The target is an F5/8 type C domain-containing protein from a Bacteroidota bacterium.

Target sequence: MKKIFLPLIFISIFFYSCSEKIIFPDNPYLDELEEFNSLSGFNAILIDDTASVNSAKRFQGHGDYPGVDDWFAVEINYGMVVLGGLPGQSAFYSIIKTYENSGGNKERYWKLLQVKPHPVFGYRPTLGVYQNNQKIRVAISKTLANSEYGEGGGWQLYISNYTTSLNRFAEISLSDTLVNKSIFKK

Starting binder sequence: MKRPPLTPKEIDKQVKSIVKEARDAGVSKYIIRLFISLVKVHAKKNPDDNSELREIFQSARDYIESQRQ

A model of the two together, with the target as the first chain:
Amino acid sequence: MKKIFLPLIFISIFFYSCSEKIIFPDNPYLDELEEFNSLSGFNAILIDDTASVNSAKRFQGHGDYPGVDDWFAVEINYGMVVLGGLPGQSAFYSIIKTYENSGGNKERYWKLLQVKPHPVFGYRPTLGVYQNNQKIRVAISKTLANSEYGEGGGWQLYISNYTTSLNRFAEISLSDTLVNKSIFKK
Amino acid sequence: MKRPPLTPKEIDKQVKSIVKEARDAGVSKYIIRLFISLVKVHAKKNPDDNSELREIFQSARDYIESQRQ
Repeated sequence: MKKIFLPLIFISIFFYSCSEKIIFPDNPYLDELEEFNSLSGFNAILIDDTASVNSAKRFQGHGDYPGVDDWFAVEINYGMVVLGGLPGQSAFYSIIKTYENSGGNKERYWKLLQVKPHPVFGYRPTLGVYQNNQKIRVAISKTLANSEYGEGGGWQLYISNYTTSLNRFAEISLSDTLVNKSIFKK
Repeated sequence: MKRPPLTPKEIDKQVKSIVKEARDAGVSKYIIRLFISLVKVHAKKNPDDNSELREIFQSARDYIESQRQ
């Protein structure tokens, strides 16, 4: 049992301060976090983690990805599901909503994430399915800064400790086309 | 020999059964969401040839069984 008790002097000072309307500066990521949580269902919490944000940003601003997305850091509780590549090959992931919005189509999925297709192999045809085995600190952003690779608007997660924090439990296939196969049967 | 496509009624029945089984086995709500999303995608993609749904249903049942042990 824990009792939370403030000294009478502190309670008086704190209560006096709370009786006035306190105007906090808007946090530029509160609306973005609400959107992410609505789409993911993760109930992620905004945190201050410059290292995670900077690590994600190092993959952008040069070369094939000249734009830098507006990354911010969150904490995600145990047991969430993310979609991505093979362990050890990528620290970048997305949410189930991106798959839903893609209609399961390979080209559309990766264009929602503004991912450059491989010059020989094209877009990756499968997604690993992962569940985090611990509370994790991640950088997230909506993909908007590299529009030459697609419409964007999907949410990306940079999970620096993915090799130890994620368990891969499934793989799903992405469709090569949106073409209705009913013509093939006729 | 090719089996006829699953009807919307048959798909709904399978989904309800599998979701119940998953919940009873304590399967994560996020895994259930993914399963439902996979079914919706594949049901819309090719209604005349939805044989992949049978594989999705079987894979879901196999996963659920693995969680009971």

All structures and binding effects described here are predictions, and none has been measured.

## Tyr30Trp

The binder's Tyr30, in helix 2, hydrogen-bonds to the backbone of target Gly41 and rests against Gly41, Phe42, Met80 and Val81. With tryptophan in its place, computed binding goes down. The larger ring keeps the same neighbours but loses the hydrogen bond, which suggests that covering this patch is not enough.

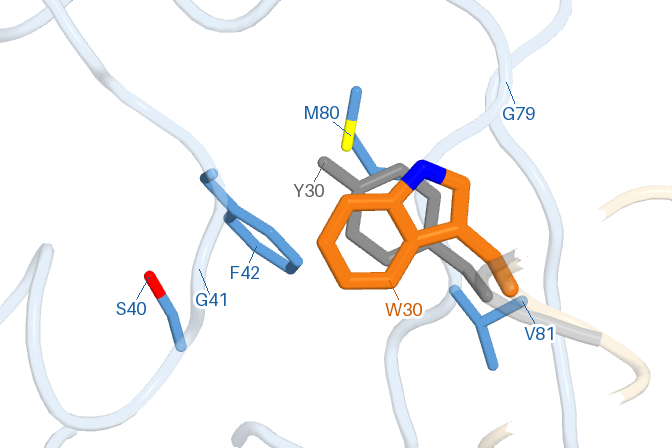
Tyr30Trp beside target Gly41, Phe42, Met80 and Val81, with the old side chain gray, the new one orange and target residues blue. Throughout, dashed lines are the polar contacts of just the one model drawn; the text counts only contacts that most of the models share.

## Val41Thr

Threonine replaces the binder's Val41, a helix 2 residue touching target Tyr99, Gly103 and Gly104. Computed binding goes down. Thr41 keeps Gly103 and reaches target Leu178 but loses the other two, probably because a hydroxyl suits this surface less than a methyl group does.

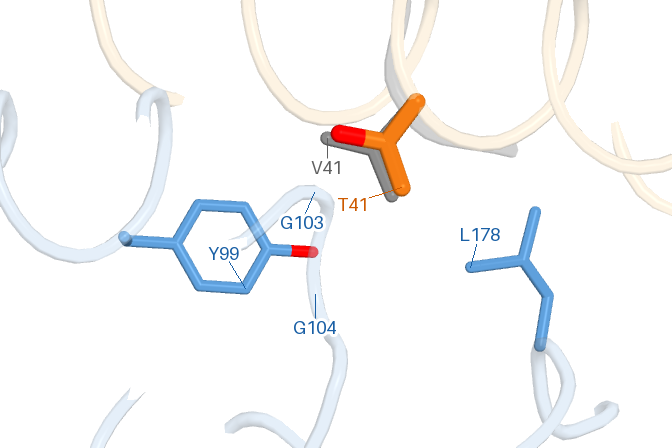
Val41Thr with target Tyr99, Gly103, Gly104 and Leu178.

## Ser37Tyr

One turn earlier, the binder's Ser37 lies against target Tyr99 and Glu100 and hydrogen-bonds to the latter. Mutation to tyrosine sends computed binding sharply down. The complex cannot be modelled reliably, perhaps because the ring has no room against the target helix.

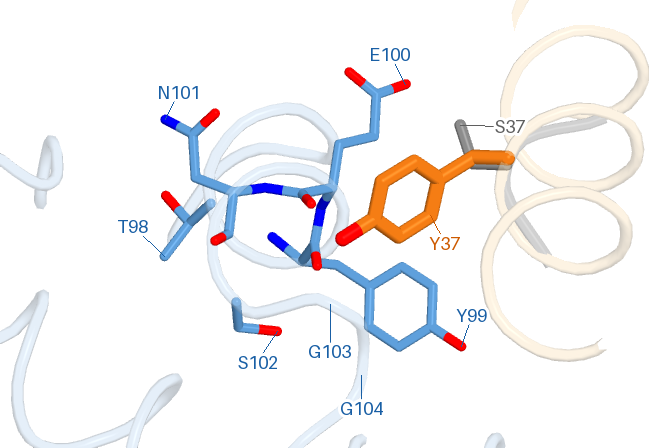
Ser37Tyr, laid onto the earlier design's pose, near target Tyr99 and Glu100.

## Ser37Asn

This variant puts asparagine at the same serine's place beside target Tyr99 and Glu100. Computed binding again goes far down, with no dependable binding geometry. Even a modestly larger polar group seems too much here.

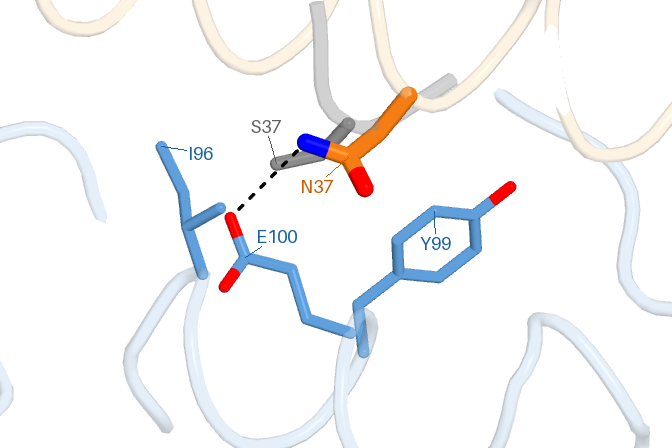
Ser37Asn with target Ile96, Tyr99 and Glu100.

## Glu52Met

Glu52, in the binder's helix 3, has no lasting contact with the target. When it becomes methionine, computed binding goes up, and the mutation is carried forward. Met52 settles against target Leu178, plausibly a better partner for a nonpolar chain than for a carboxylate. Elsewhere, binder Lys45 gains a hydrogen bond to the backbone of target Gly104, and binder Ser59 bonds to target Ser182 and the Ile183 backbone, although binder Ser37 leaves target Tyr99.

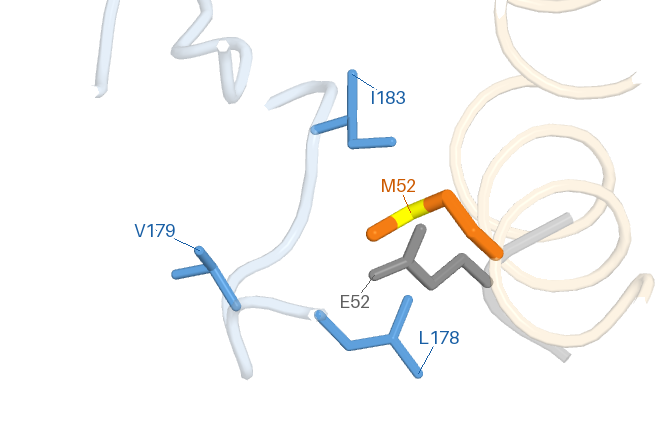
Glu52Met with target Leu178, Val179 and Ile183.

## Ile31Thr

The binder's Ile31, in helix 2, leans on target Phe169 and here becomes threonine. Computed binding goes down steeply. Thr31 still touches Phe169, so the contacts alone do not explain the drop; a smaller, more polar group may cover the ring less well.

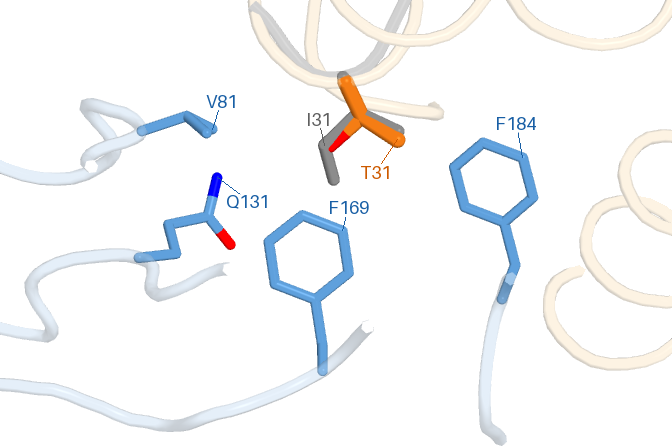
Ile31Thr with target Val81, Gln131, Phe169 and Phe184.

## Lys45Ala

In the best design so far, Lys45 of helix 2 hydrogen-bonds to the backbones of target Gly104 and Ser175 and forms a salt bridge with Asp176. Shortening it to alanine brings computed binding down. Ala45 makes no persistent contact, and the lost polar links are the likely cost.

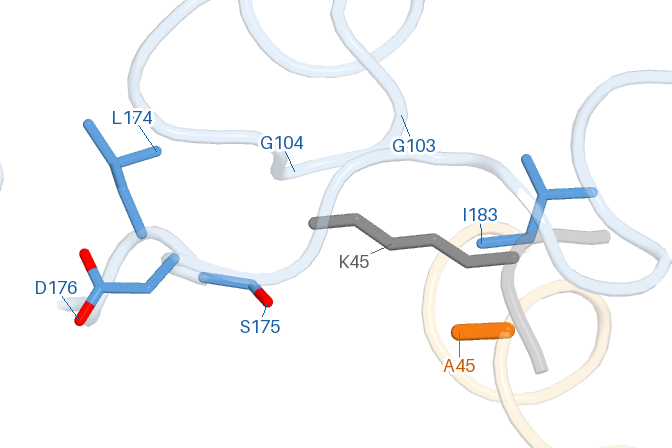
Lys45Ala with target Gly104, Ser175 and Asp176.

## Tyr30Gln

Glutamine replaces the binder's Tyr30, which bonds to the backbone of target Gly41 and also covers Phe42, Met80 and Val81. Computed binding goes up, and Gln30 joins Met52 in the best design so far. Gln30 still touches those three residues while hydrogen-bonding to the backbones of target Ser40, Gly41 and Val81. An amide both donates and accepts hydrogen bonds, which probably suits this exposed backbone. Binder Lys40 also gains a salt bridge with target Glu100, while binder Leu34 loses target Val129.

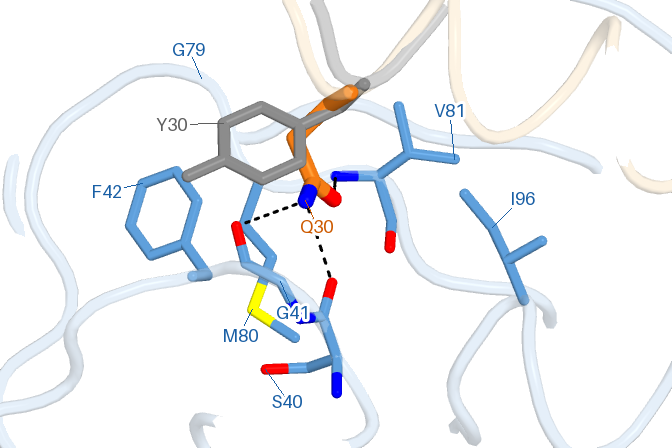
Tyr30Gln with target Ser40, Gly41, Phe42, Met80 and Val81.

## Gln30Ile

The binder's new Gln30, bonded to target Ser40, Gly41 and Val81, is changed to isoleucine. Computed binding goes far down, and the binder's placement becomes uncertain. A branched hydrocarbon cannot form hydrogen bonds, so it may leave the target's backbone groups without partners.

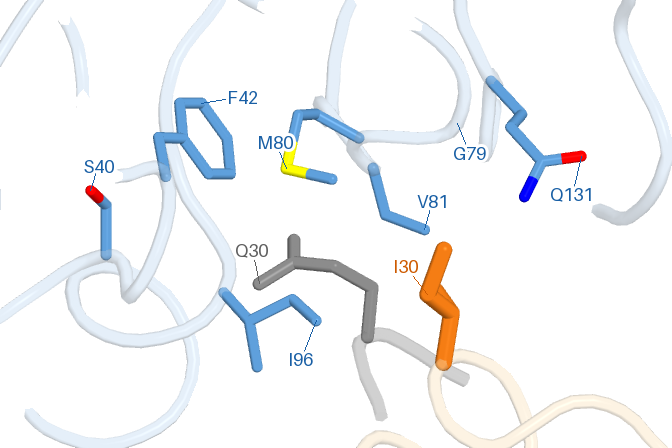
Gln30Ile with target Ser40, Phe42, Met80 and Val81.

## Ser51Asn

Asparagine replaces the binder's Ser51, a helix 3 residue without a stable target partner. Computed binding is essentially unchanged, and serine stays. Asn51 finds no stable partner either, which probably explains the indifference.

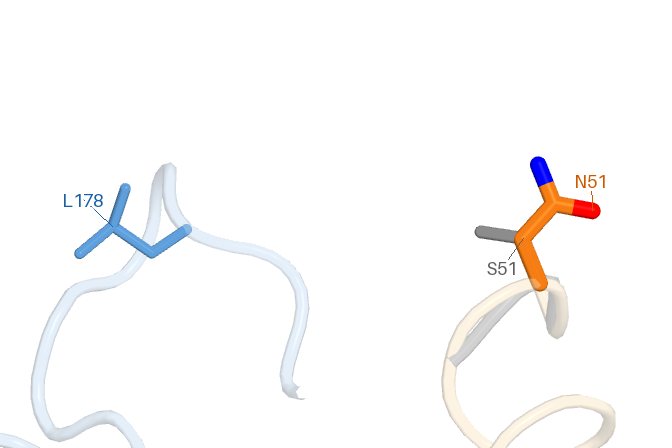
Ser51Asn with target Leu178.

## Val41Ala

The binder's Val41 now touches target Tyr99, Glu100 and Gly103. Trimming it to alanine drives computed binding sharply down. Ala41 only grazes the target, and contacts shift elsewhere, with binder Gln30 losing its bond to target Gly41. Together with the threonine variant, this suggests that the site needs both valine's bulk and its nonpolar character.

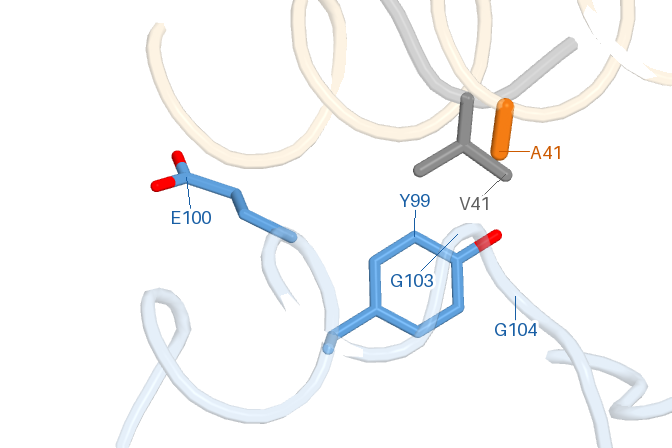
Val41Ala with target Tyr99, Glu100, Gly103 and Gly104.

## Leu34Gln

Leu34, in the binder's helix 2, sits against target Ile96 and Phe184. With glutamine there, computed binding goes down by a wide margin. No reliable complex emerges, likely because burying an amide among hydrophobic side chains strips away its water without compensation.

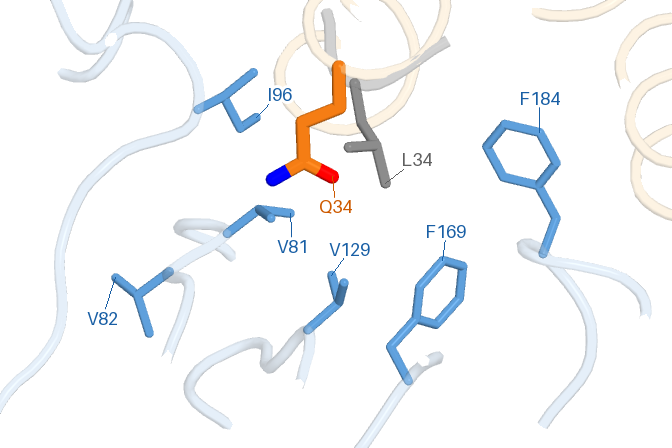
Leu34Gln, laid onto the earlier design's pose, among target Ile96, Val129, Phe169 and Phe184.

## Gln30Arg

Arginine takes the place of the binder's Gln30, the partner of the target backbone at Ser40, Gly41 and Val81. Computed binding goes down heavily, and the binder cannot be placed with confidence. Arginine's side chain is long, charged and only donates hydrogen bonds, so it may fit poorly where a neutral amide or hydroxyl is accommodated.

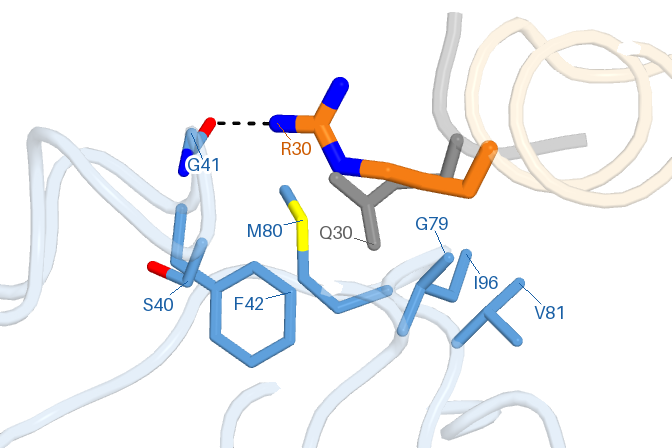
Gln30Arg with target Ser40, Gly41, Phe42 and Val81.

## Ile31Ser

The binder's Ile31, now touching target Phe169 and Phe184, becomes serine. This takes computed binding far down. Ser31 merely brushes target Val81, Gln131 and Phe169, and binder Leu34 loses target Phe184. Both small polar replacements point to a need for hydrophobic bulk here.

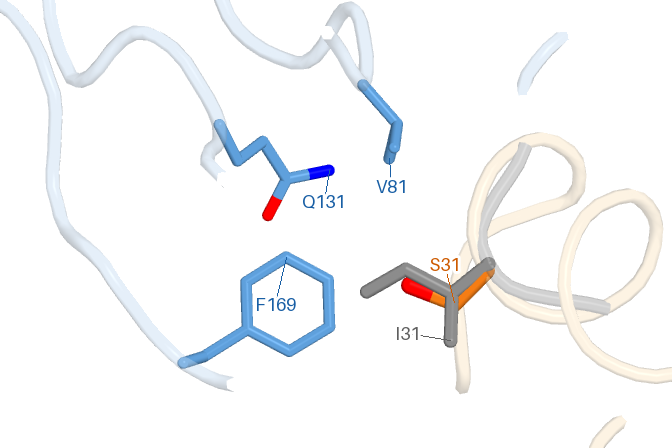
Ile31Ser, with the old binder laid onto the new pose, near target Val81, Gln131 and Phe169.

## Leu34Phe

Phenylalanine replaces the binder's Leu34, which touches target Ile96 and Phe184. Computed binding goes up, and the mutation is kept. The ring retains both partners and adds target Val129, Phe169, Ala170 and Ile172, apparently filling a hydrophobic hollow that leucine only partly occupies. In helix 3, binder Met52 gains target Thr177 and binder Glu55 gains target Leu178.

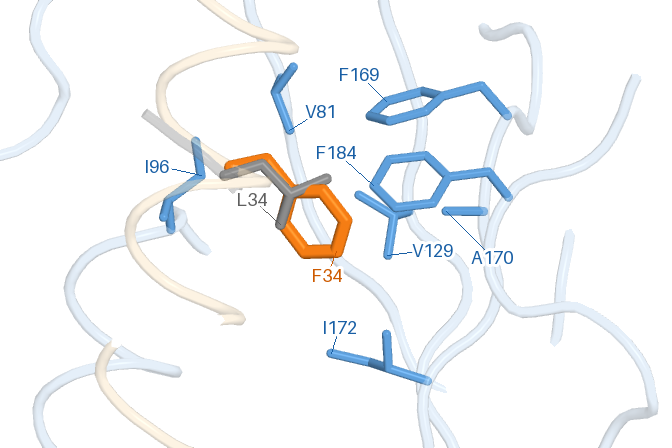
Leu34Phe with target Ile96, Val129, Phe169, Ala170, Ile172 and Phe184.

## Arg33Met

The binder's Arg33, in helix 2, hydrogen-bonds to the backbones of target Leu39 and Ser40 and lies along Ser40 and Ile96. On mutation to methionine, computed binding holds about level, so arginine remains. Met33 touches target Gly41 and Ile96 without those bonds, suggesting that nonpolar contact can stand in for them.

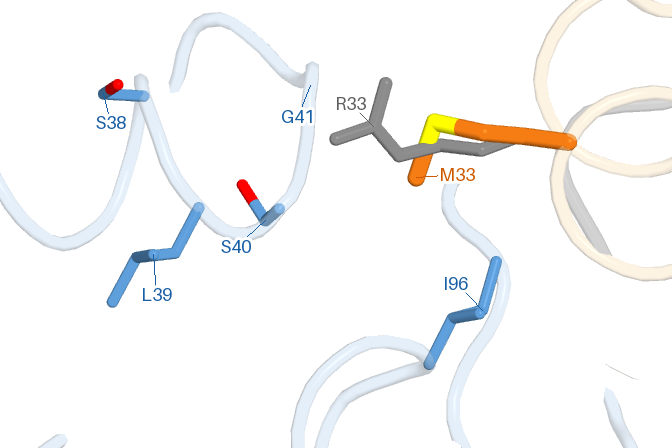
Arg33Met with target Leu39, Ser40, Gly41 and Ile96.

## The final design and the target's preferences

The best design overall combines Glu52Met, Tyr30Gln and Leu34Phe. Its computed binding is far above that of the start, and its interface is predicted with confidence.

Final binder sequence: MKRPPLTPKEIDKQVKSIVKEARDAGVSKQIIRFFISLVKVHAKKNPDDNSMLREIFQSARDYIESQRQ

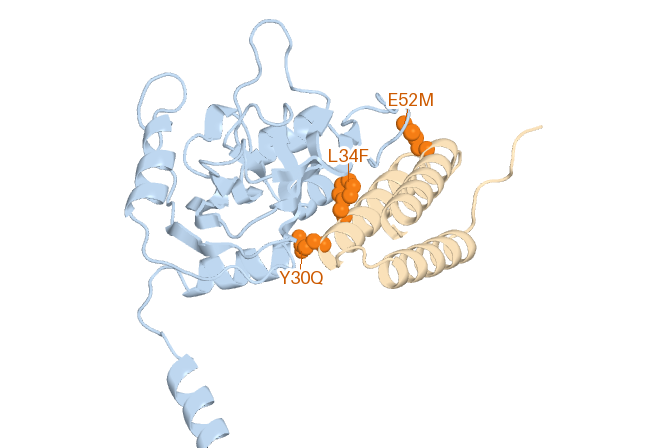
The final complex, with the target pale blue, the binder pale orange and the side chains that differ from the start as orange spheres.

The predictions favor a hydrophobic core on the binder's helix 2: phenylalanine at 34 among target Ile96, Val129, Phe169 and Phe184, isoleucine at 31 against target Phe169, and valine at 41 against target Tyr99. Around this core they favor side chains that hydrogen-bond to the target's backbone, namely glutamine at binder position 30 and lysine at 45. Helix 3 extends the interface, with methionine at 52 against target Leu178 and serine at 59 bonded to target Ser182 and the neighbouring backbone.

Binder positions 33 and 51 each tolerate the one substitution tried. The predictions argue against smaller or more polar residues at 31 and 41, a polar residue at 34, enlarging Ser37, truncating Lys45, and giving position 30 a side chain that is very bulky, purely hydrocarbon or positively charged.